# Nanobody variants against a bacterial toxin

Target toxin: MSPPAYRLTKAAEDDLARLYEWGIDHFGAEAADIYYDRMITRLESIAEEPMLWQSVDHIRPGYRRSVLKAHSIYYQIAAEHVLIVRILSRENPATSLPDAD

Starting nanobody (VHH): AVQLQASGGGFVQPGGSLRLSCAASGFTGIILNTGWFRQAPGKEREFVSAIFNIDGSTYYADSVKGRFTISRDNSKNTVYLQMNSLRAEDTATYYCAAIERVLLDDGDYDDELYWGQGTQVTVSS

The site on the toxin spans a loop (Glu49 and Met51 to Ser55), a strand (Arg64 to Leu68) and the following Lys69 and Ala70, with Arg38, Arg42 and Arg90 adding positive charge. The binder's framework, CDR1 and CDR2 meet the loop, while CDR3 reaches both loop and strand. Numbering is sequential along each chain, not by an antibody scheme.

All structures and binding effects here are computed predictions rather than measurements. Each variant is compared with its parent, the best design up to that point.

## 1. Y109S and L113N

In CDR3, Tyr109 makes a backbone-to-backbone hydrogen bond with target Lys69, and Leu113 rests against target Trp53. The pair of edits greatly improves predicted binding, and both are carried forward.

Ser109 keeps the backbone bond, which needs no aromatic ring, and Asn113 touches target Leu52 as well as Trp53. Binder Leu32 gains contact with target Gln54, and binder Tyr59 with target Ser55. The nanobody may settle better overall, though neither edit can be credited alone.

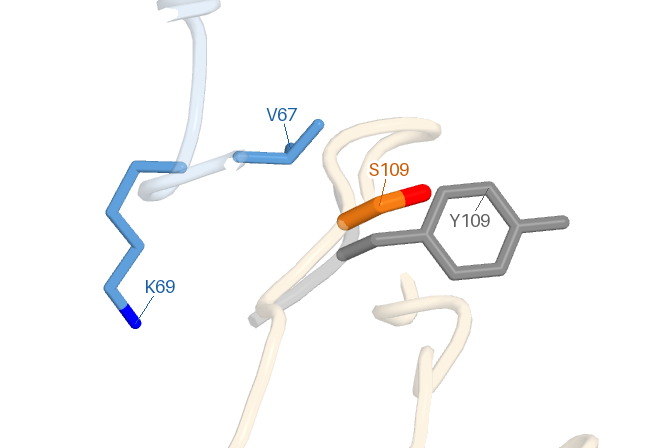
Y109S near target Val67 and Lys69, with the old side chain gray, the new one orange and target residues blue. Here and below, any dashes link polar atoms that lie close in one sampled model; the discussion ignores those that don't recur across predictions.

## 2. R101E

Arg101 in CDR3 hydrogen-bonds to target Gln54 and lies against Val67, close to the like-charged Arg65. Per the model, binding after R101E moves sharply downward, so the parent stays.

Glu101 holds no stable contact with the toxin. An acid might seem suited to target Arg65, but arginine's reach and hydrogen bonding apparently matter more than the repulsion.

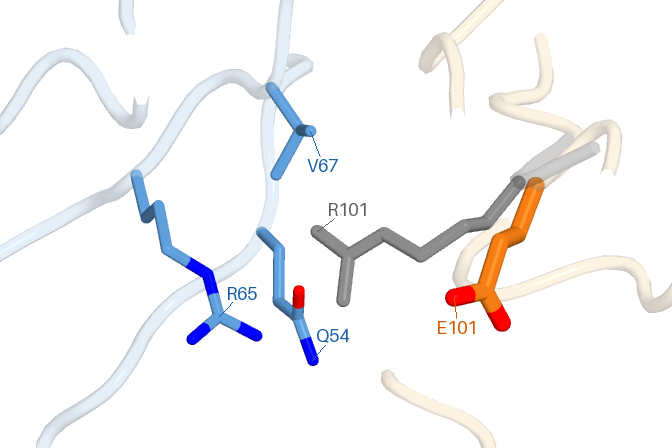
R101E with target Gln54, Arg65 and Val67.

## 3. D108V

Asp108 in CDR3 sits against target Lys69 and Ala70 and forms a salt bridge with Arg90. D108V pushes predicted binding downward and is dropped.

Valine keeps the packing but cannot pair with the arginine, which probably explains the cost. Binder Leu32 also loses contact with target Gln54.

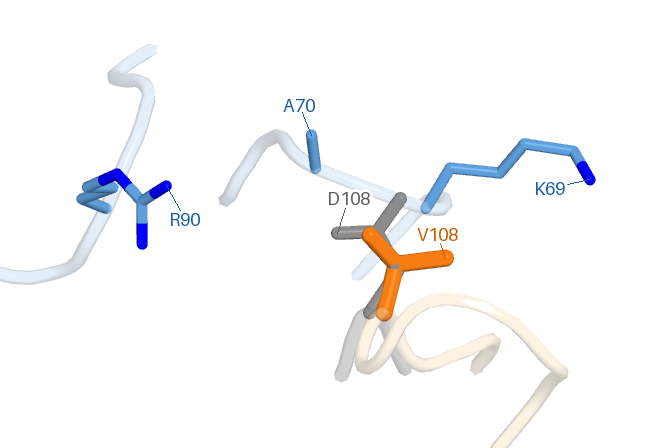
D108V with target Lys69, Ala70 and Arg90.

## 4. L104T and D110S

Both CDR3 residues touch target Lys69: Leu104 through packing, and Asp110 through packing, a salt bridge and a hydrogen bond to its backbone. The modelled result is a probable wash, and the parent stays.

Thr104 only grazes the lysine, while Ser110 keeps the hydrogen bond. Binder Asp106 picks up a salt bridge to the same lysine, which may make up for the one lost.

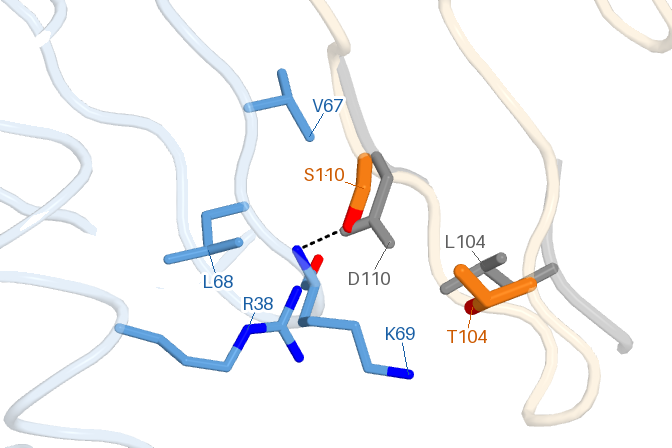
D110S and L104T with target Arg38, Val67, Leu68 and Lys69.

## 5. Y59H and G107K

Tyr59 in CDR2 leans on target Ser55 and hydrogen-bonds to it and to Asp57. The backbone of Gly107 in CDR3 bonds to target Arg90. For this binder, the edits are predicted to help binding, and both join the parent.

His59 hydrogen-bonds to target Arg64, whereas Lys107 hardly reaches target Arg90. The histidine's new bond is the more plausible source of the gain, but this variant does not separate the two.

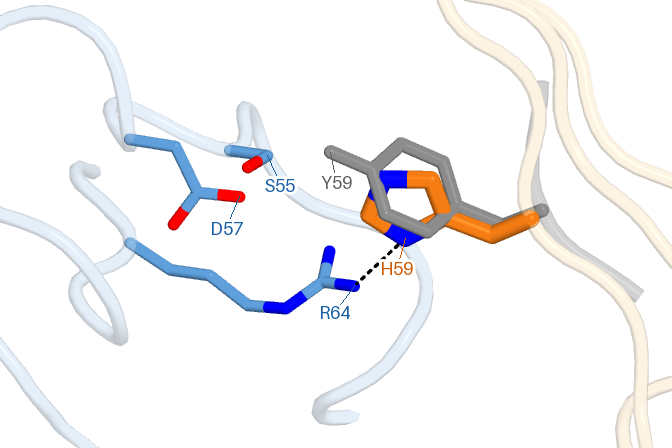
Y59H with target Ser55, Asp57 and Arg64.

## 6. D110F

In this parent, Asp110 forms a salt bridge with target Arg38 and a hydrogen bond to the backbone of Lys69. D110F is expected to worsen binding and is not kept.

Phe110 makes neither bond and merely brushes target Val67, Leu68 and Lys69. The ring seems to offer little in exchange for the polar contacts.

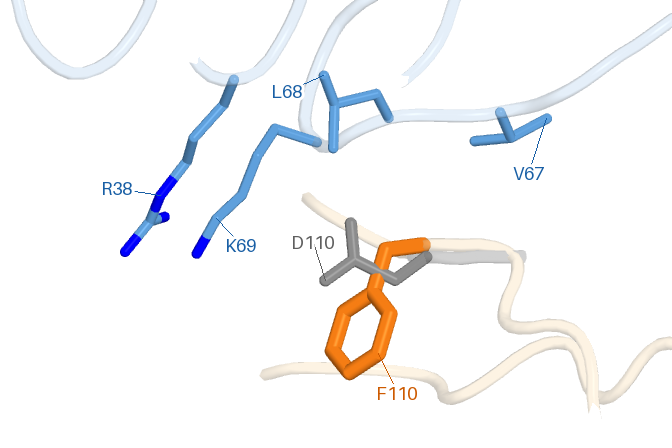
D110F with target Arg38, Val67, Leu68 and Lys69.

## 7. N33W and S109E

Asn33 in CDR1 hydrogen-bonds to the backbone of target Leu52, and binder Ser109 pairs backbones with target Lys69. Per the model, binding falls far below the parent's, and both edits are discarded.

The variant cannot be placed reliably on the toxin, so its contacts are unknown. Tryptophan may be too bulky so near the target backbone, but the glutamate could also contribute.

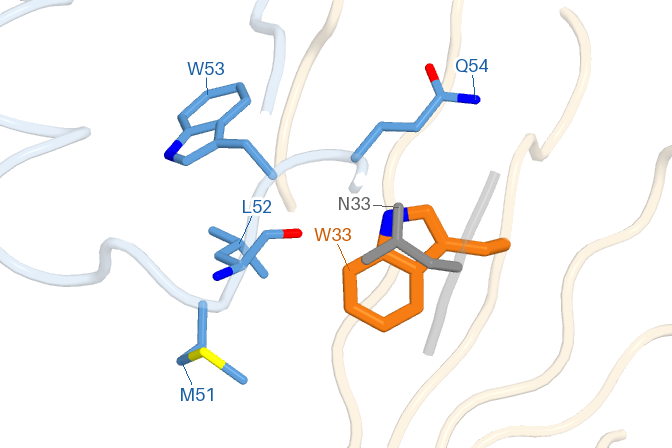
N33W with target Met51, Leu52, Trp53 and Gln54.

## 8. L32F and S109F

Leu32 in CDR1 rests on target Gln54, while binder Ser109 holds its backbone bond to target Lys69. These edits push predicted binding steeply downward, and the parent stays.

Again no dependable binding arrangement emerges. Crowding by either ring is possible, but there are no contacts to confirm it.

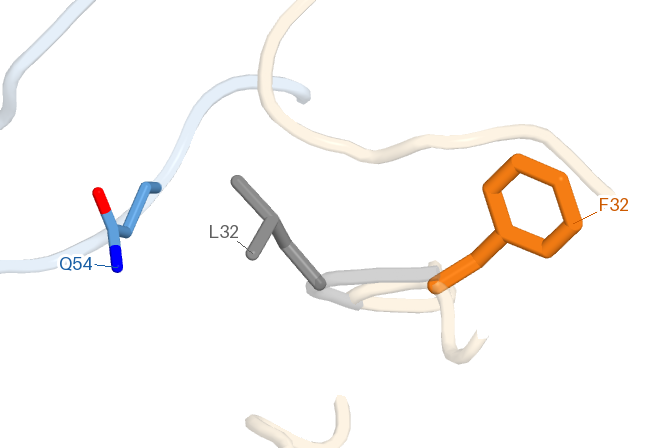
L32F beside target Gln54, with the variant laid onto the parent's pose.

## 9. R101E and D108F

Binder Arg101 engages target Gln54 and Val67, and binder Asp108 engages target Lys69, Ala70 and Arg90. The prediction is a large impairment, so neither edit is kept.

Glu101 again finds no lasting partner. Phe108 retains the packing without the salt bridge, and binder Leu32 leaves target Gln54. Since R101E alone is very costly in an earlier parent, the phenylalanine's share is unclear.

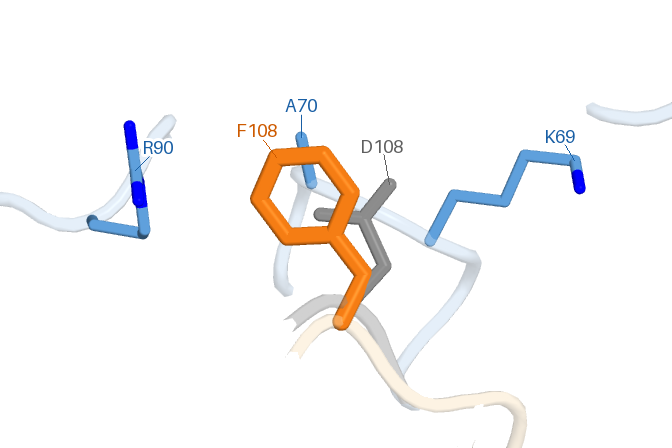
D108F with target Lys69, Ala70 and Arg90.

## 10. R101D and D106W

Arg101 reaches target Gln54 and Val67, whereas Asp106, also in CDR3, only skims target Arg90. For this binder, the pair severely hinders modelled binding and is dropped.

The prediction yields no trustworthy placement. Aspartate is shorter still than glutamate, so losing arginine's contacts is a likely cause, although the tryptophan may add to it.

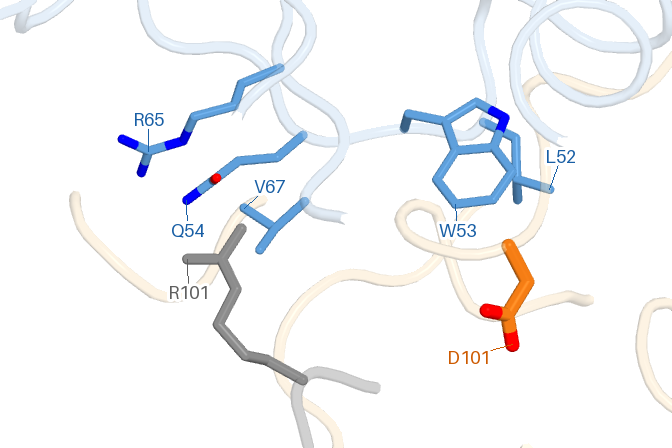
R101D with target Leu52, Trp53, Gln54, Arg65 and Val67, the variant laid onto the parent's pose.

## 11. N113I

Binder Asn113 lies against target Leu52 and Trp53. Consider N113I, which is predicted to worsen binding greatly, leaving the parent in place.

Ile113 keeps both contacts and adds target Glu49, and binder Asn33 and His59 gain packing on the loop. However, binder Leu32 loses its packing against target Gln54, as does binder Arg45 against target Glu49. The branched side chain may shift how the nanobody sits, so added hydrophobic contact need not mean a better fit.

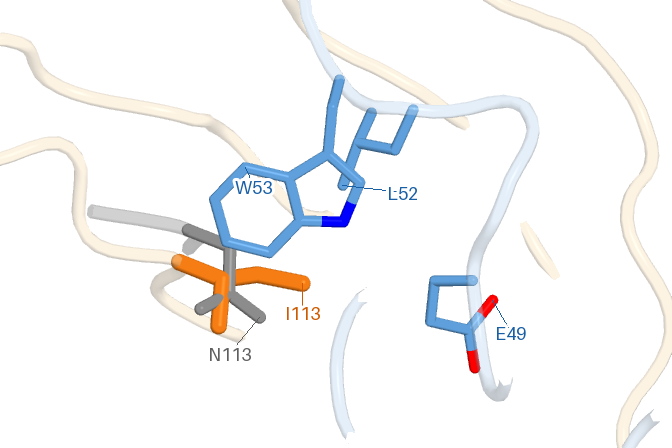
N113I with target Glu49, Leu52 and Trp53.

## 12. D108G and N113L

Binder Asp108 pairs with target Arg90 and touches Lys69 and Ala70; binder Asn113 touches target Leu52 and Trp53. Computed binding moves far downward, and the parent stays.

Leu113 keeps the same neighbors, but Gly108 loses the salt bridge and nearly all packing. Binder Asp110 trades its bond to the target Lys69 backbone for a salt bridge with target Arg42, and binder Leu32 and Arg45 again lose packing. Glycine may loosen CDR3, though either edit could drive the loss.

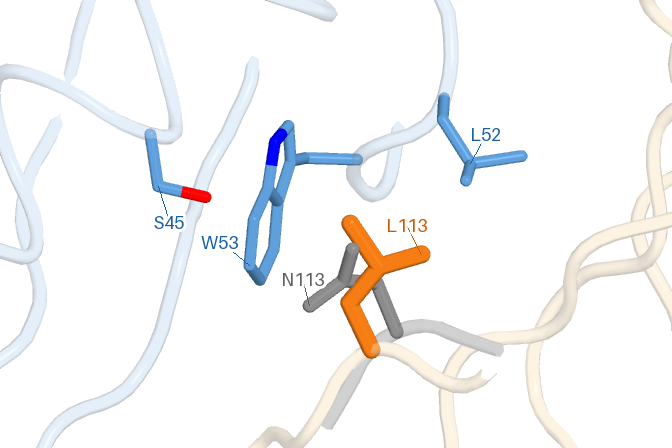
N113L with target Ser45, Leu52 and Trp53.

## 13. F52N

The binder's Phe52, in CDR2, covers target Gln54 and Ser55. F52N pushes predicted binding upward and is carried forward.

Asn52 hydrogen-bonds to both the backbone and side chain of target Ser55. Binder His59 gains contact with target Met51, while binder Asn113 leaves target Leu52. A small amide probably suits this polar stretch because it satisfies groups that a phenyl ring can only cover.

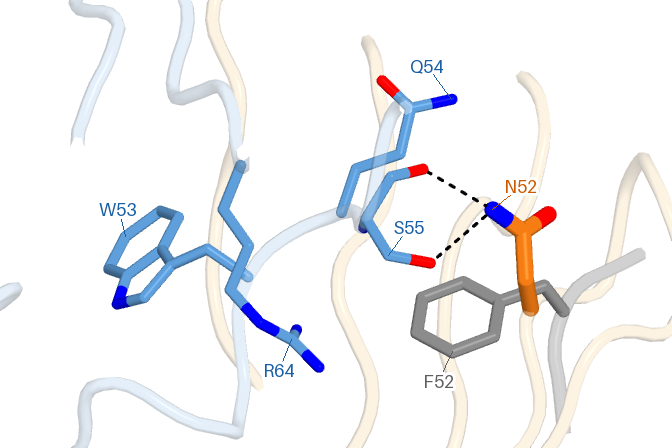
F52N with target Trp53, Gln54, Ser55 and Arg64.

## 14. D108G and N113I

Binder Asp108 still engages target Lys69, Ala70 and Arg90, and binder Asn113 now touches only target Trp53. The model points to an impairment, so neither edit is kept.

Gly108 has only faint contact with target Lys69 and Arg90, while binder Ile113 and Asn33 both gain packing against target Leu52. The lost salt bridge is a plausible cause, as is the isoleucine, given variant 11.

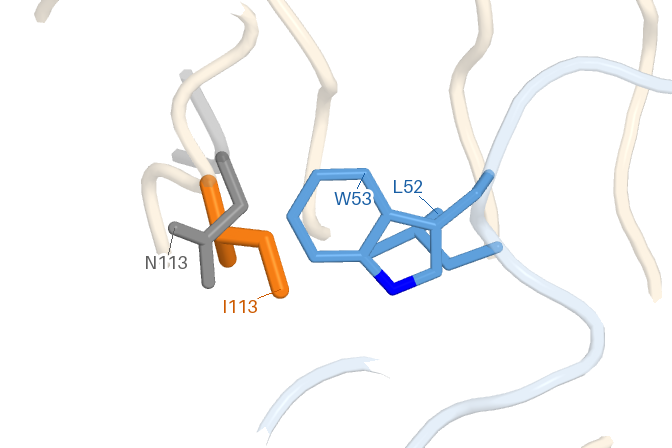
N113I with target Leu52 and Trp53.

## 15. L32Q and A97I

Binder Leu32 rests on target Gln54, and Ala97, at the base of CDR3, on target Leu52. For this binder, the edits strongly hinder predicted binding and are discarded.

Gln32 hydrogen-bonds to target Gln54, Ile97 still touches target Leu52, and binder His59 loses target Met51. These contacts do not readily explain so large a drop, though isoleucine may crowd a space that fits alanine.

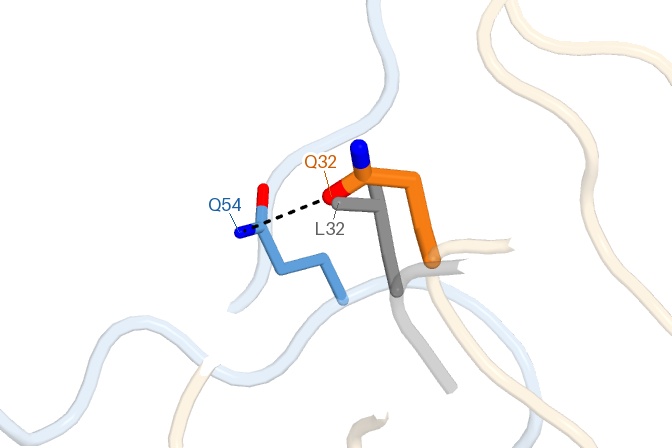
L32Q with target Gln54.

## 16. K107G

Binder Lys107 lies against target Arg90 despite their like charges. Restoring glycine moves predicted binding essentially nowhere, and the parent keeps its lysine.

Gly107 regains its backbone hydrogen bond to that arginine. The similar outcomes suggest that Y59H supplies the gain in variant 5.

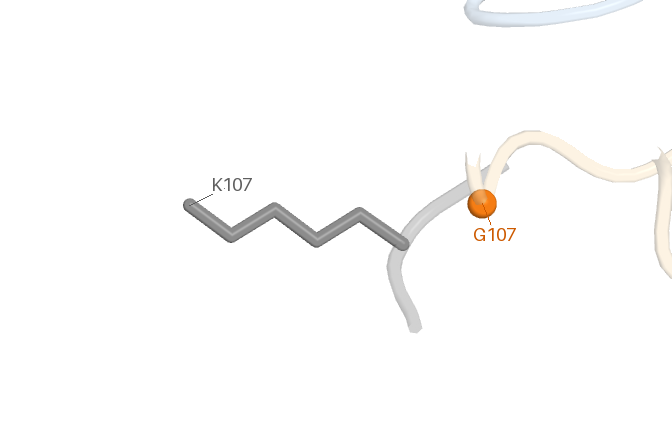
K107G, with the parent laid onto the variant's pose and no target residue close enough to draw.

## The best design and what the target wants

The best design is variant 13, which carries F52N, Y59H, G107K, Y109S and L113N. It is predicted to bind far better than the start, and its interface is modelled with confidence.

Final sequence: AVQLQASGGGFVQPGGSLRLSCAASGFTGIILNTGWFRQAPGKEREFVSAINNIDGSTHYADSVKGRFTISRDNSKNTVYLQMNSLRAEDTATYYCAAIERVLLDDKDSDDENYWGQGTQVTVSS

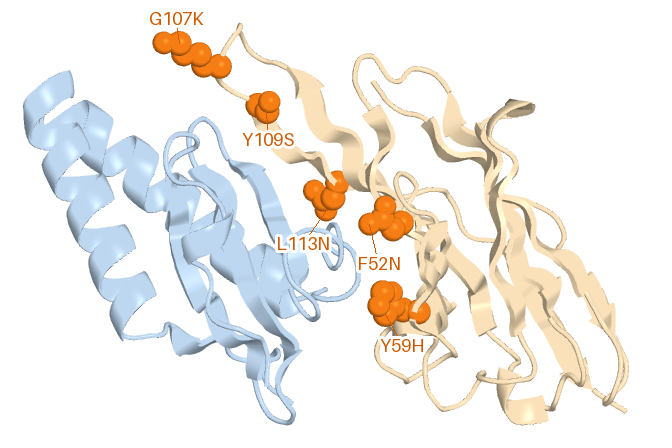
The whole final complex, with the target pale blue, the binder pale orange and side chains that differ from the start as orange spheres.

The predictions favor a binder that combines a hydrophobic face with well-placed polar groups. Binder Phe37, Phe47, Ile99 and Trp115 cover the target loop around Met51, Leu52 and Trp53, binder Arg45 pairs with target Glu49, and binder Asp111 bonds to the backbone of target Val67. These binder positions are never varied, so their importance is inferred from contacts alone.

Around that face, the favored binder residues are compact and polar: Asn52, Asn113 and probably His59. In CDR3, the predictions favor the long Arg101 for reaching target Gln54, and aspartates at 108 and 110 facing target Arg90, Arg38 and Lys69. Serine at binder position 110 is tolerated alongside L104T, position 109 holds its backbone bond with serine, and 107 accepts lysine or glycine.

The edits to avoid in the binder are an acid at 101, hydrophobic replacements at 108 or 110, and isoleucine at 113. Glycine at 108, replacement of Leu32 and added bulk at 33, 97 or 109 also look unfavorable, though that evidence comes only from paired edits.